The target was a DUF1643 domain-containing protein from Microbacteriaceae: MEWLYERTEDNSARFALGAVGERPLVCIGLNPSTATPTRLDATLTRVQAVAAFHGYDSFLMLNVYPLRSTDPAGLPVELDSELVEANARQIRKVLNDCDPDVWAAWGALITKRLSLVPTLIELLELPELTNARWFSHGPISKDGHPHHPLYVKDADPLMPFDIEPYRDKLRRLLPVERPHTVFHTRRTSPPAS

The starting design was a 63-residue minibinder: MSLEELREFIEEFDNALEYFLDEAEDYNESDGDSEEQEEYEEEALEEFLKFYRNMFIKMLEAQ

The two are predicted to dock like this:
């Protein structure tokens, strides 16, 4: 019944959505889609079910980037730095004094959204997340990325996820800074299908 | 349920299926062969489809 729901006034971005409780499972996805407290989408319905199956009394959904999109190609190539900063502030606020259990769930799609890698690294350096207990749900990808919640099976175990080596892996994906002051080119996302 | 709500559900399903298929391209670390990977993918797809079927039924019942 009681919900935590943090979003922009125009509802174009969602920072947090969860049911209030004593033992939440925190899930960090890539970006929010359509869910609200009155209408969960498939992803959050699954997150809630996984939390309950593993003995948590509540859940909290957070995201690497807060802009709502149902279309995988809908995220901008250049991120809005004000949204990035607001998202970090909201994450720190909602996790303050929490010692959370965190389910990494942004998906192997992070490799197709390389503009989000610096933001993810910054989030993983937040004190509230650096000292969290990290998990993946079920197997991780061959390259070590945690899967999106809709891919894994409900009854798969929560497995310890070594966040420190993963963060080092992410740093190796960052582009090398150019020595010249020419404009830099970003790869565009693949066309949506 | 309105036609607009149905259209939104179908769009959400199509996009979610695209996310699922993209995740399936990245084989699991612990799977040693293609047969185990295919079995995991089939079971995960079945659960994915079941979630959407149940969500659709709930939408119809909430009229």
């Amino acid at each position: 019944m009681e919900w935590l729901y943090e979003r922009t006034e125009d509802n174009s971005a969602r920072f947090a959505l969860g049911a209030v409780g004593e033992r939440p499972l925190v899930c960090i996805g890539l970006n929010p889609s359509t869910a609200t407290p009155t209408r969960l989408d498939a992803t959050l319905t699954r997150v809630q079910a996984v939390a309950a199956f593993h003995g948590y009394d509540s859940f909290l959904m957070l995201n690497v980037y807060p802009l709502r999109s149902t279309d995988p190609a809908g995220l901008p190539v250049e991120l809005d730095s004000e949204l990035v900063e607001a998202n970090a502030r909201q994450i720190r606020k909602v996790l303050n004094d929490c010692d959370p259990d965190v389910w990494a769930a942004w998906g192997a799609l992070i490799t197709k959204r390389l503009s989000l890698v610096p933001t993810l690294i910054e989030l993983l350096e937040l004190p509230e997340l650096t000292n969290a207990r990290w998990f993946s749900h079920g197997p991780i990808s061959k390259d070590g990325h945690p899967h999106h919640p809709l891919y894994v099976k409900d009854a798969d175990p929560l497995m310890p996820f070594d966040i420190e080596p993963y963060r080092d892996k992410l740093r190796r994906l960052l582009p090398v800074e150019r020595p010249h002051t020419v404009f830099h080119t970003r790869r565009t996302s693949p066309p949506a299908s | 349920m309105s036609l607009e709500e149905l259209r939104e559900f179908i769009e959400e399903f199509d996009n979610a299926l695209e996310y699922f298929l993209d995740e399936a391209e990245d084989y699991n670390e612990s799977d040693g062969d293609s047969e185990e990977q295919e079995e995991y993918e089939e079971e995960a797809l079945e659960e994915f489809l079941k979630f959407y079927r149940n969500m659709f039924i709930k939408m119809l019942e909430a009229q």

The site comprised target loops around Thr70–Pro72 and Pro139–Asp156, flanked by helical residues including Ala42, Arg46, Ala108, Leu109 and Lys112. The binder met it with two helices and their connecting loop. All structures and binding outcomes here were computed, not measured. Each round altered the parent, the best design so far, and substitutions were carried forward only when the variant outranked it.

## Round 1: position 40

According to the prediction, changing tyrosine 40 to phenylalanine weakened the binder's hold. In helix 2, Tyr40 had packed against target Pro139 and Lys153 and hydrogen-bonded to Asp156 and the Lys153 backbone. The variant could not be placed reliably. Since only a hydroxyl was removed, those hydrogen bonds probably mattered.

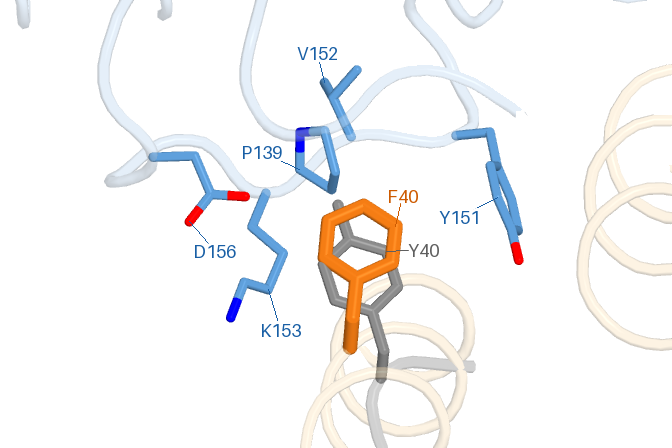
Tyrosine 40 to phenylalanine near target Pro139, Lys153 and Asp156, with the old side chain gray, the new one orange and target residues blue. Each close-up shows one of several predicted models, with close polar atoms joined by dashes; the discussion ignores those that don't recur across predictions.

## Round 2: positions 20, 23, 25 and 48

Phenylalanine 20 to glutamine, glutamate 23 to glutamine, glutamate 25 to aspartate and phenylalanine 48 to proline sent predicted binding sharply down, leaving no dependable pose. Phe20 and Phe48 had covered target Tyr151 and Leu150, respectively, while Glu23 hydrogen-bonded to target His147 and the Ala108 backbone. Lost packing, lost charge or a proline-distorted helix 2 could each have contributed.

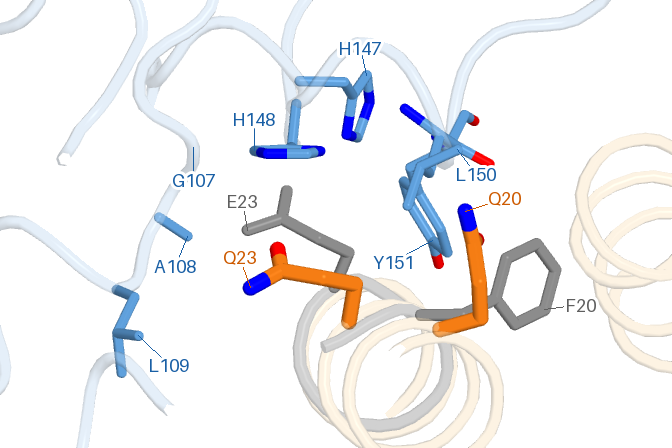
Glutamate 23 and phenylalanine 20, each changed to glutamine, near target Ala108, His147 and Tyr151.

## Round 3: positions 20 and 48

The variant with phenylalanine 20 to leucine and phenylalanine 48 to tyrosine was modelled as a much weaker binder, with uncertain placement. Leucine offered target Tyr151 less surface, and tyrosine brought a polar hydroxyl toward nonpolar target Leu150. Either may have spoiled the fit.

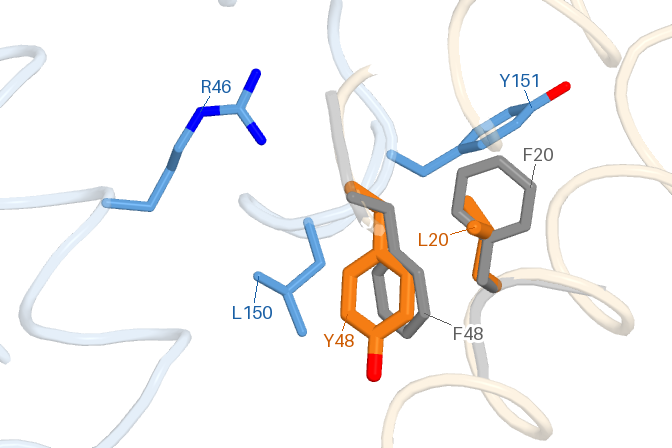
Phenylalanine 20 to leucine and phenylalanine 48 to tyrosine near target Leu150 and Tyr151.

## Round 4: positions 23 and 44

The prediction had glutamate 23 to tyrosine with alanine 44 to aspartate holding the target far less well. No reliable pose emerged. A bulky ring may not have suited Glu23's polar niche, and aspartate put a charge where Ala44 had grazed target Tyr151 and Lys153.

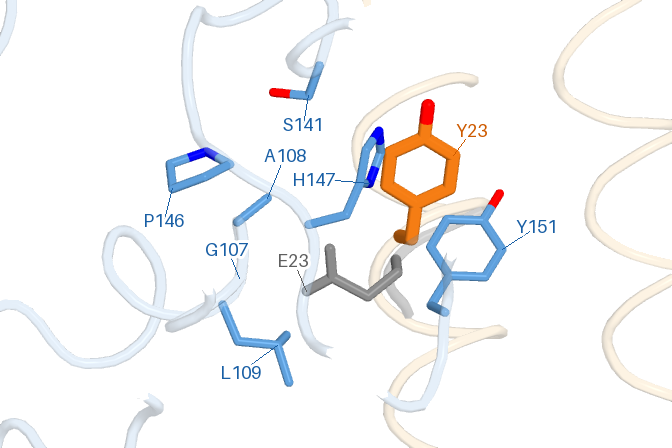
Glutamate 23 to tyrosine near target Ala108, His147 and Tyr151.

## Round 5: positions 23 and 41

With glutamate 23 to methionine and glutamate 41 to lysine, computed binding fell steeply and the pose was uncertain. Binder Glu41 had no stable contact, whereas methionine could not replace Glu23's hydrogen bonds. Position 23 was therefore the likelier cause, although it was not tested alone.

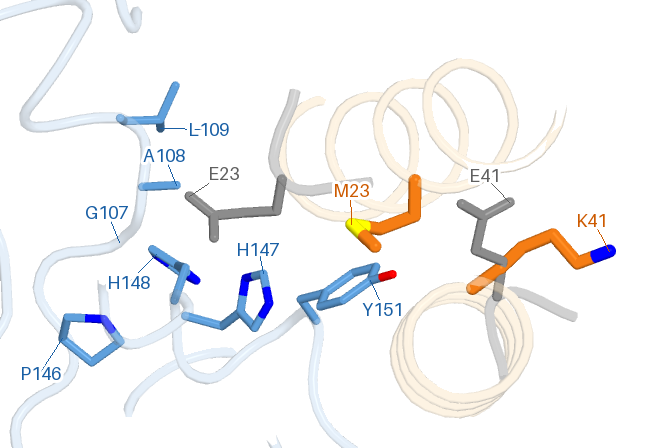
Glutamate 23 to methionine and glutamate 41 to lysine, overlaid on the parent's pose, with target Ala108, His147 and Tyr151.

## Round 6: position 18

The glutamate 18 to lysine variant appeared to be a stronger binder in the model and became the parent. Glu18, in helix 1, had made no lasting contact. Lys18 formed a salt bridge with target Asp71, against which binder Tyr19 now also packed. Placing a positive charge beside this acidic residue plausibly explained the gain.

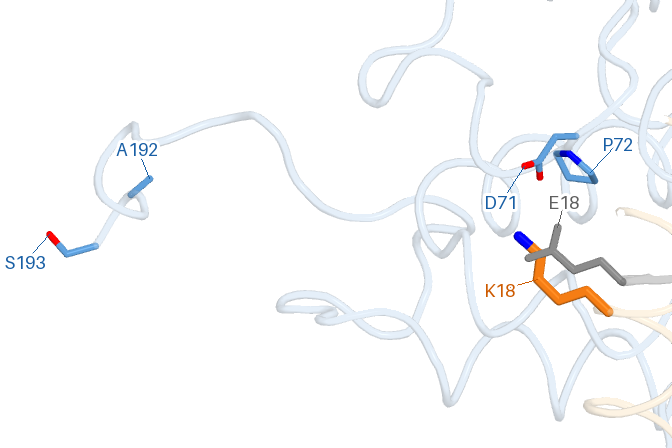
Glutamate 18 to lysine near target Asp71 and Pro72.

## Round 7: positions 26, 47, 51 and 52

Aspartate 26 to histidine, glutamate 47 to aspartate, phenylalanine 51 to arginine and tyrosine 52 to tryptophan improved the predicted hold, and all were carried forward.

The pose shifted. Asp26 had contacted target Ser141 and Lys142, whereas His26 packed on target Ala108 and Thr111. Arg51 traded much of phenylalanine's packing for a salt bridge to target Asp154 and a hydrogen bond to the Leu150 backbone. Asp47 retained a hydrogen bond to the Asp154 backbone, and Trp52 stayed on target Ala42. Binder Glu12 gained a salt bridge to target Arg39. These gains apparently outweighed the like charges facing Asp47 (target Asp154) and Arg51 (target Arg46), but no single substitution could be credited.

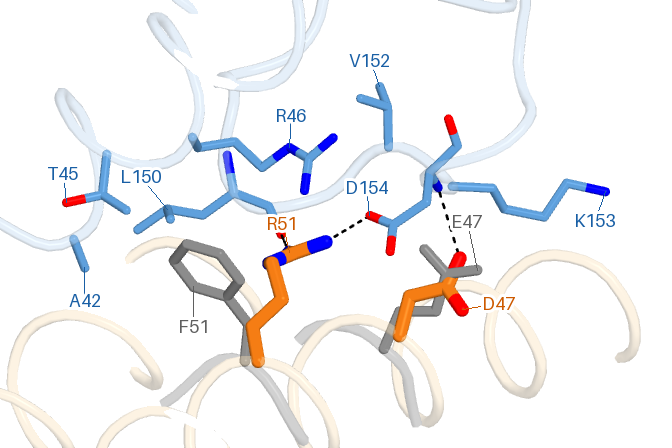
Phenylalanine 51 to arginine and glutamate 47 to aspartate near target Arg46, Leu150 and Asp154.

## Round 8: position 44

Alanine 44 to valine brought predicted binding down. Val44 kept alanine's contact with target Tyr151 and added Val152, but binder Glu12 lost its salt bridge and Tyr27 its backbone hydrogen bond to target Lys142. The extra bulk may have nudged the binder out of position.

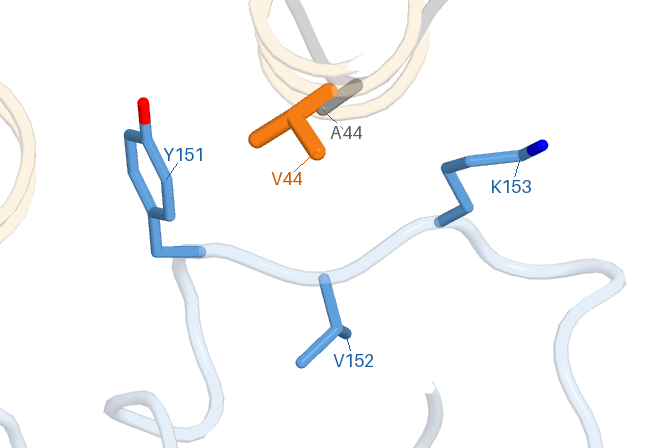
Alanine 44 to valine against target Tyr151, Val152 and Lys153.

## Round 9: positions 15 and 28

Combining asparagine 15 to threonine with asparagine 28 to tryptophan gave a far weaker binder in the model. Thr15 packed more closely on target Thr70, but Trp28 lost asparagine's packing on target Pro139 and hydrogen bond to His147. Neighbouring Tyr27 and Glu29 lost their backbone bonds to the target, suggesting that the binder's loop had been dislodged.

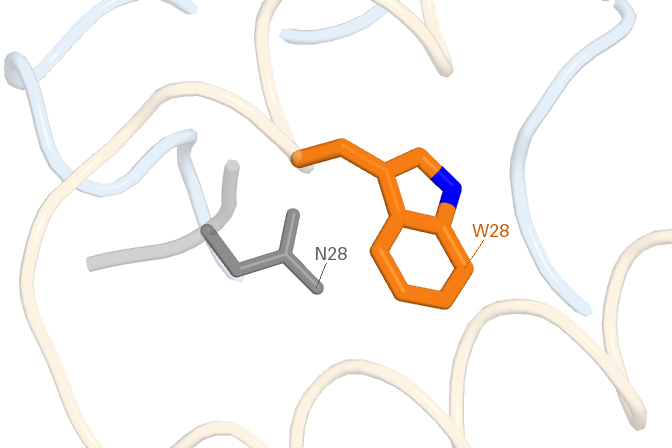
Asparagine 28 to tryptophan, with the parent overlaid on the new pose and no target residue near enough to draw.

## Round 10: positions 29, 41, 47 and 51

Glutamate 29 to tyrosine, glutamate 41 to histidine, aspartate 47 to proline and arginine 51 to phenylalanine were predicted to loosen the hold. His41 gained a hydrogen bond to target Tyr151, and Phe51 packed around target Ala42. However, Tyr29 left target Ile140, and positions 47 and 51 lost their polar bonds to target Asp154. The new packing apparently did not compensate.

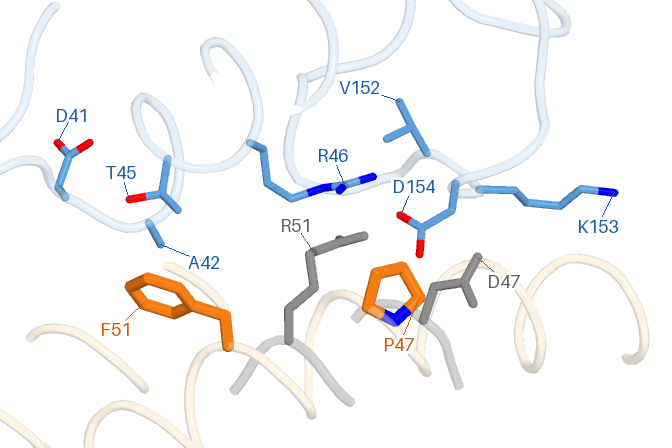
Arginine 51 to phenylalanine and aspartate 47 to proline near target Ala42, Arg46 and Asp154.

## Round 11: positions 20, 25, 37 and 51

After phenylalanine 20 to tryptophan, glutamate 25 to aspartate, glutamine 37 to phenylalanine and arginine 51 to lysine, computed binding dropped sharply. Trp20 added a hydrogen bond to the target's Tyr151 backbone. The shorter Asp25 lost the salt bridge to target Lys112, and Phe37 lost glutamine's hydrogen bond to Tyr151. Lys51 still paired with target Asp154 but no longer bonded the Leu150 backbone. These losses may have added up.

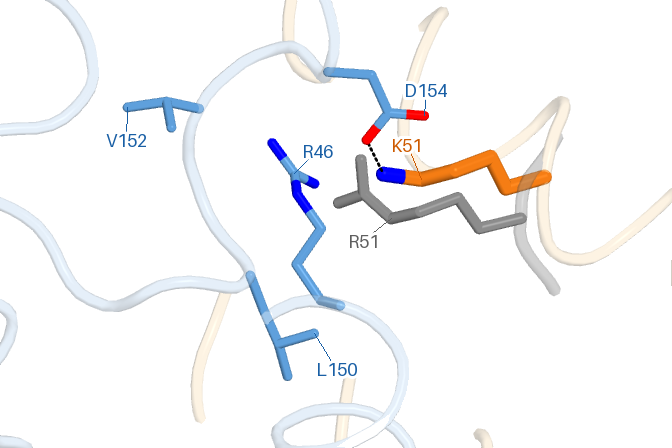
Arginine 51 to lysine near target Arg46, Leu150 and Asp154.

## Round 12: positions 19 and 40

The variant carrying tyrosine 19 to isoleucine and tyrosine 40 to glutamate was modelled as a weaker binder. Ile19 kept target His148 and reached Leu150 but gave up Pro72 and Leu109. Glu40 retained none of tyrosine's contacts, perhaps because it lacked the ring and would face acidic target Asp156.

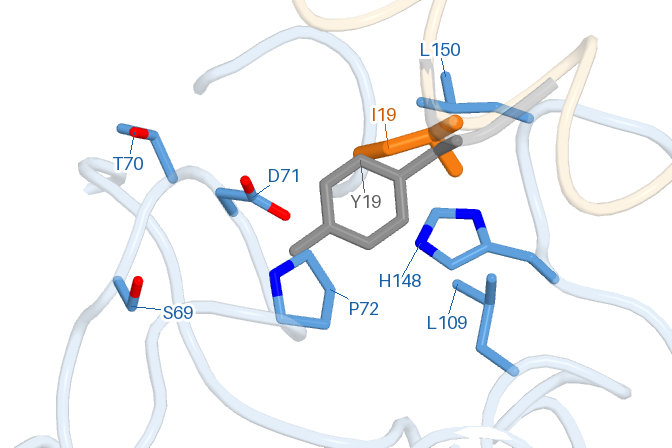
Tyrosine 19 to isoleucine near target Pro72, Leu109, His148 and Leu150.

## Round 13: positions 40 and 43

According to the prediction, tyrosine 40 to glutamine with glutamate 43 to alanine greatly weakened the hold. Gln40 made no persistent contact, and Ala43 lost the salt bridge to target Lys153. Together with rounds 1 and 12, this suggested that position 40 needed both ring and hydroxyl.

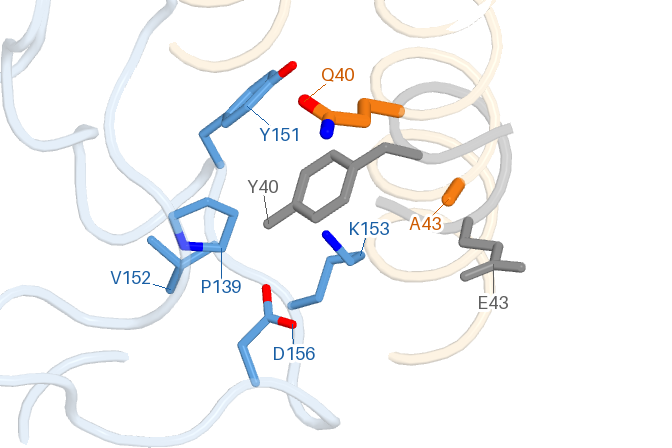
Tyrosine 40 to glutamine and glutamate 43 to alanine near target Pro139, Lys153 and Asp156.

## Round 14: positions 24 and 47

Alanine 24 to isoleucine and aspartate 47 to glutamate drove predicted binding far down, with no trustworthy pose. Ala24 had rested on target Tyr151, where isoleucine may have been too large. Glutamate had occupied position 47 in earlier parents, though it might have fitted the shifted pose less well.

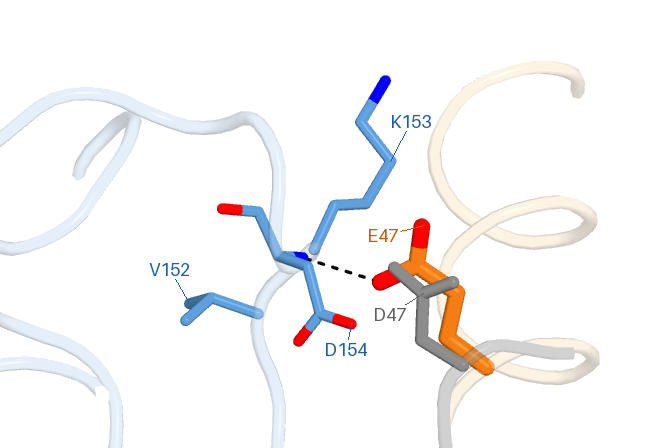
Aspartate 47 to glutamate near target Val152, Lys153 and Asp154.

## Round 15: positions 18, 24, 47 and 48

With lysine 18 to glycine, alanine 24 to valine, aspartate 47 to tyrosine and phenylalanine 48 to tyrosine, the modelled binder was much weaker and could not be placed reliably. Lys18 only brushed target Pro72 in this parent, but glycine could have destabilized helix 1. The other substitutions added bulk against target Tyr151, Asp154 and Leu150, so the cause remained unresolved.

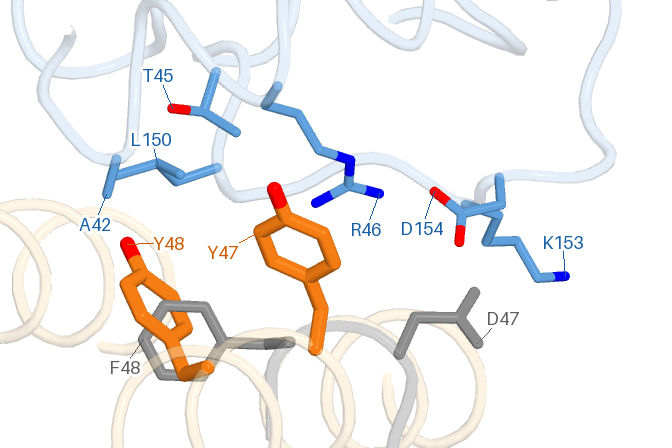
Aspartate 47 and phenylalanine 48, each changed to tyrosine, near target Arg46, Leu150 and Asp154.

## Round 16: positions 22 and 59

Aspartate 22 to isoleucine and methionine 59 to arginine strengthened the predicted hold, and this variant became the parent. Ile22 exchanged a salt bridge with target Lys112 for packing on Pro72, Leu109 and Lys112, and binder Lys18 regained target Asp71. Arg59 only brought a like charge near target Arg39, where methionine had made no stable contact. Nonpolar packing at position 22 was thus the likelier benefit, though it was not isolated.

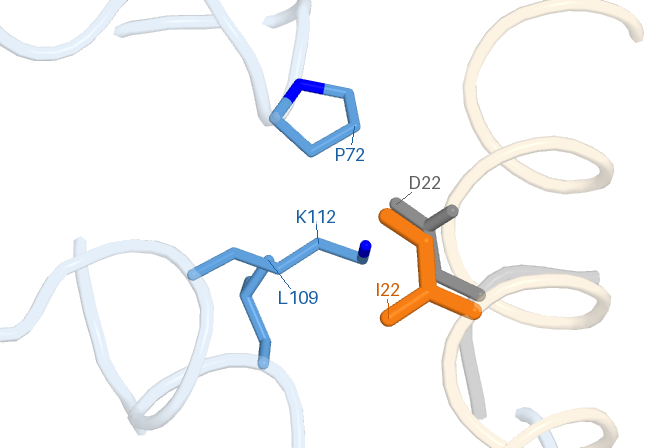
Aspartate 22 to isoleucine against target Pro72, Leu109 and Lys112.

## Round 17: positions 12, 20, 29 and 44

Glutamate 12 to tryptophan, phenylalanine 20 to methionine, glutamate 29 to valine and alanine 44 to isoleucine lowered computed binding steeply. Trp12 traded the salt bridge with target Arg39 for packing on Ala42, and Val29 lost the backbone bond to target Ile140. Met20 stayed on target Tyr151, while Ile44 spread onto Val152 and Lys153. As in round 8, enlarging position 44 coincided with the loss of binder Tyr27's backbone bond to target Lys142.

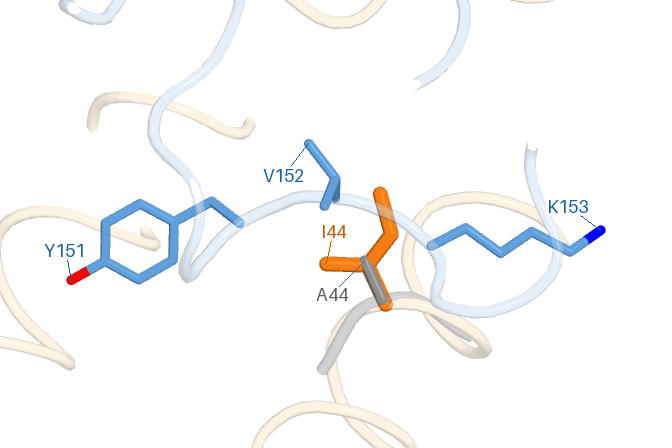
Alanine 44 to isoleucine against target Tyr151, Val152 and Lys153.

## The final design and what the predictions favor

The best design came from round 16 and also carried the substitutions from rounds 6 and 7: MSLEELREFIEEFDNALKYFLIEAEHYNESDGDSEEQEEYEEEALEDFLKRWRNMFIKRLEAQ

Its interface was modelled with confidence, and its predicted binding was far better than that of the starting design.

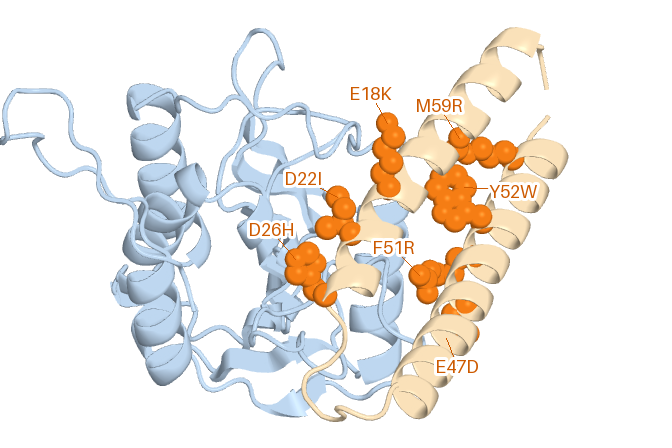
The final complex, with the target pale blue, the binder pale orange and side chains that differ from the start as orange spheres.

The predictions favored a nonpolar core over target Leu150 and Tyr151, made of binder Phe20 and Phe48 with small alanines at 24 and 44. Beside it, they favored Tyr40 reaching target Lys153 and Asp156, and Glu23 hydrogen-bonding to target His147 and nearby backbone. Binder Tyr19 and Ile22 supplied ring and aliphatic packing on target Pro72 and Leu109, while loop residues 26–29, including the small polar Asn28, lay along target Pro139–Lys142. At the rim, complementary charges paired binder Lys18, Glu12, Glu25, Glu43 and Arg51 with target Asp71, Arg39, Lys112, Lys153 and Asp154, respectively.

Only the preferences at 18, 40 and 44 rested on single substitutions; the rest were inferred from combinations. The predictions argued against removing the Tyr40 hydroxyl, replacing Glu23 or the core phenylalanines, enlarging the alanines beside target Tyr151, and putting bulky rings at loop positions 28 and 29.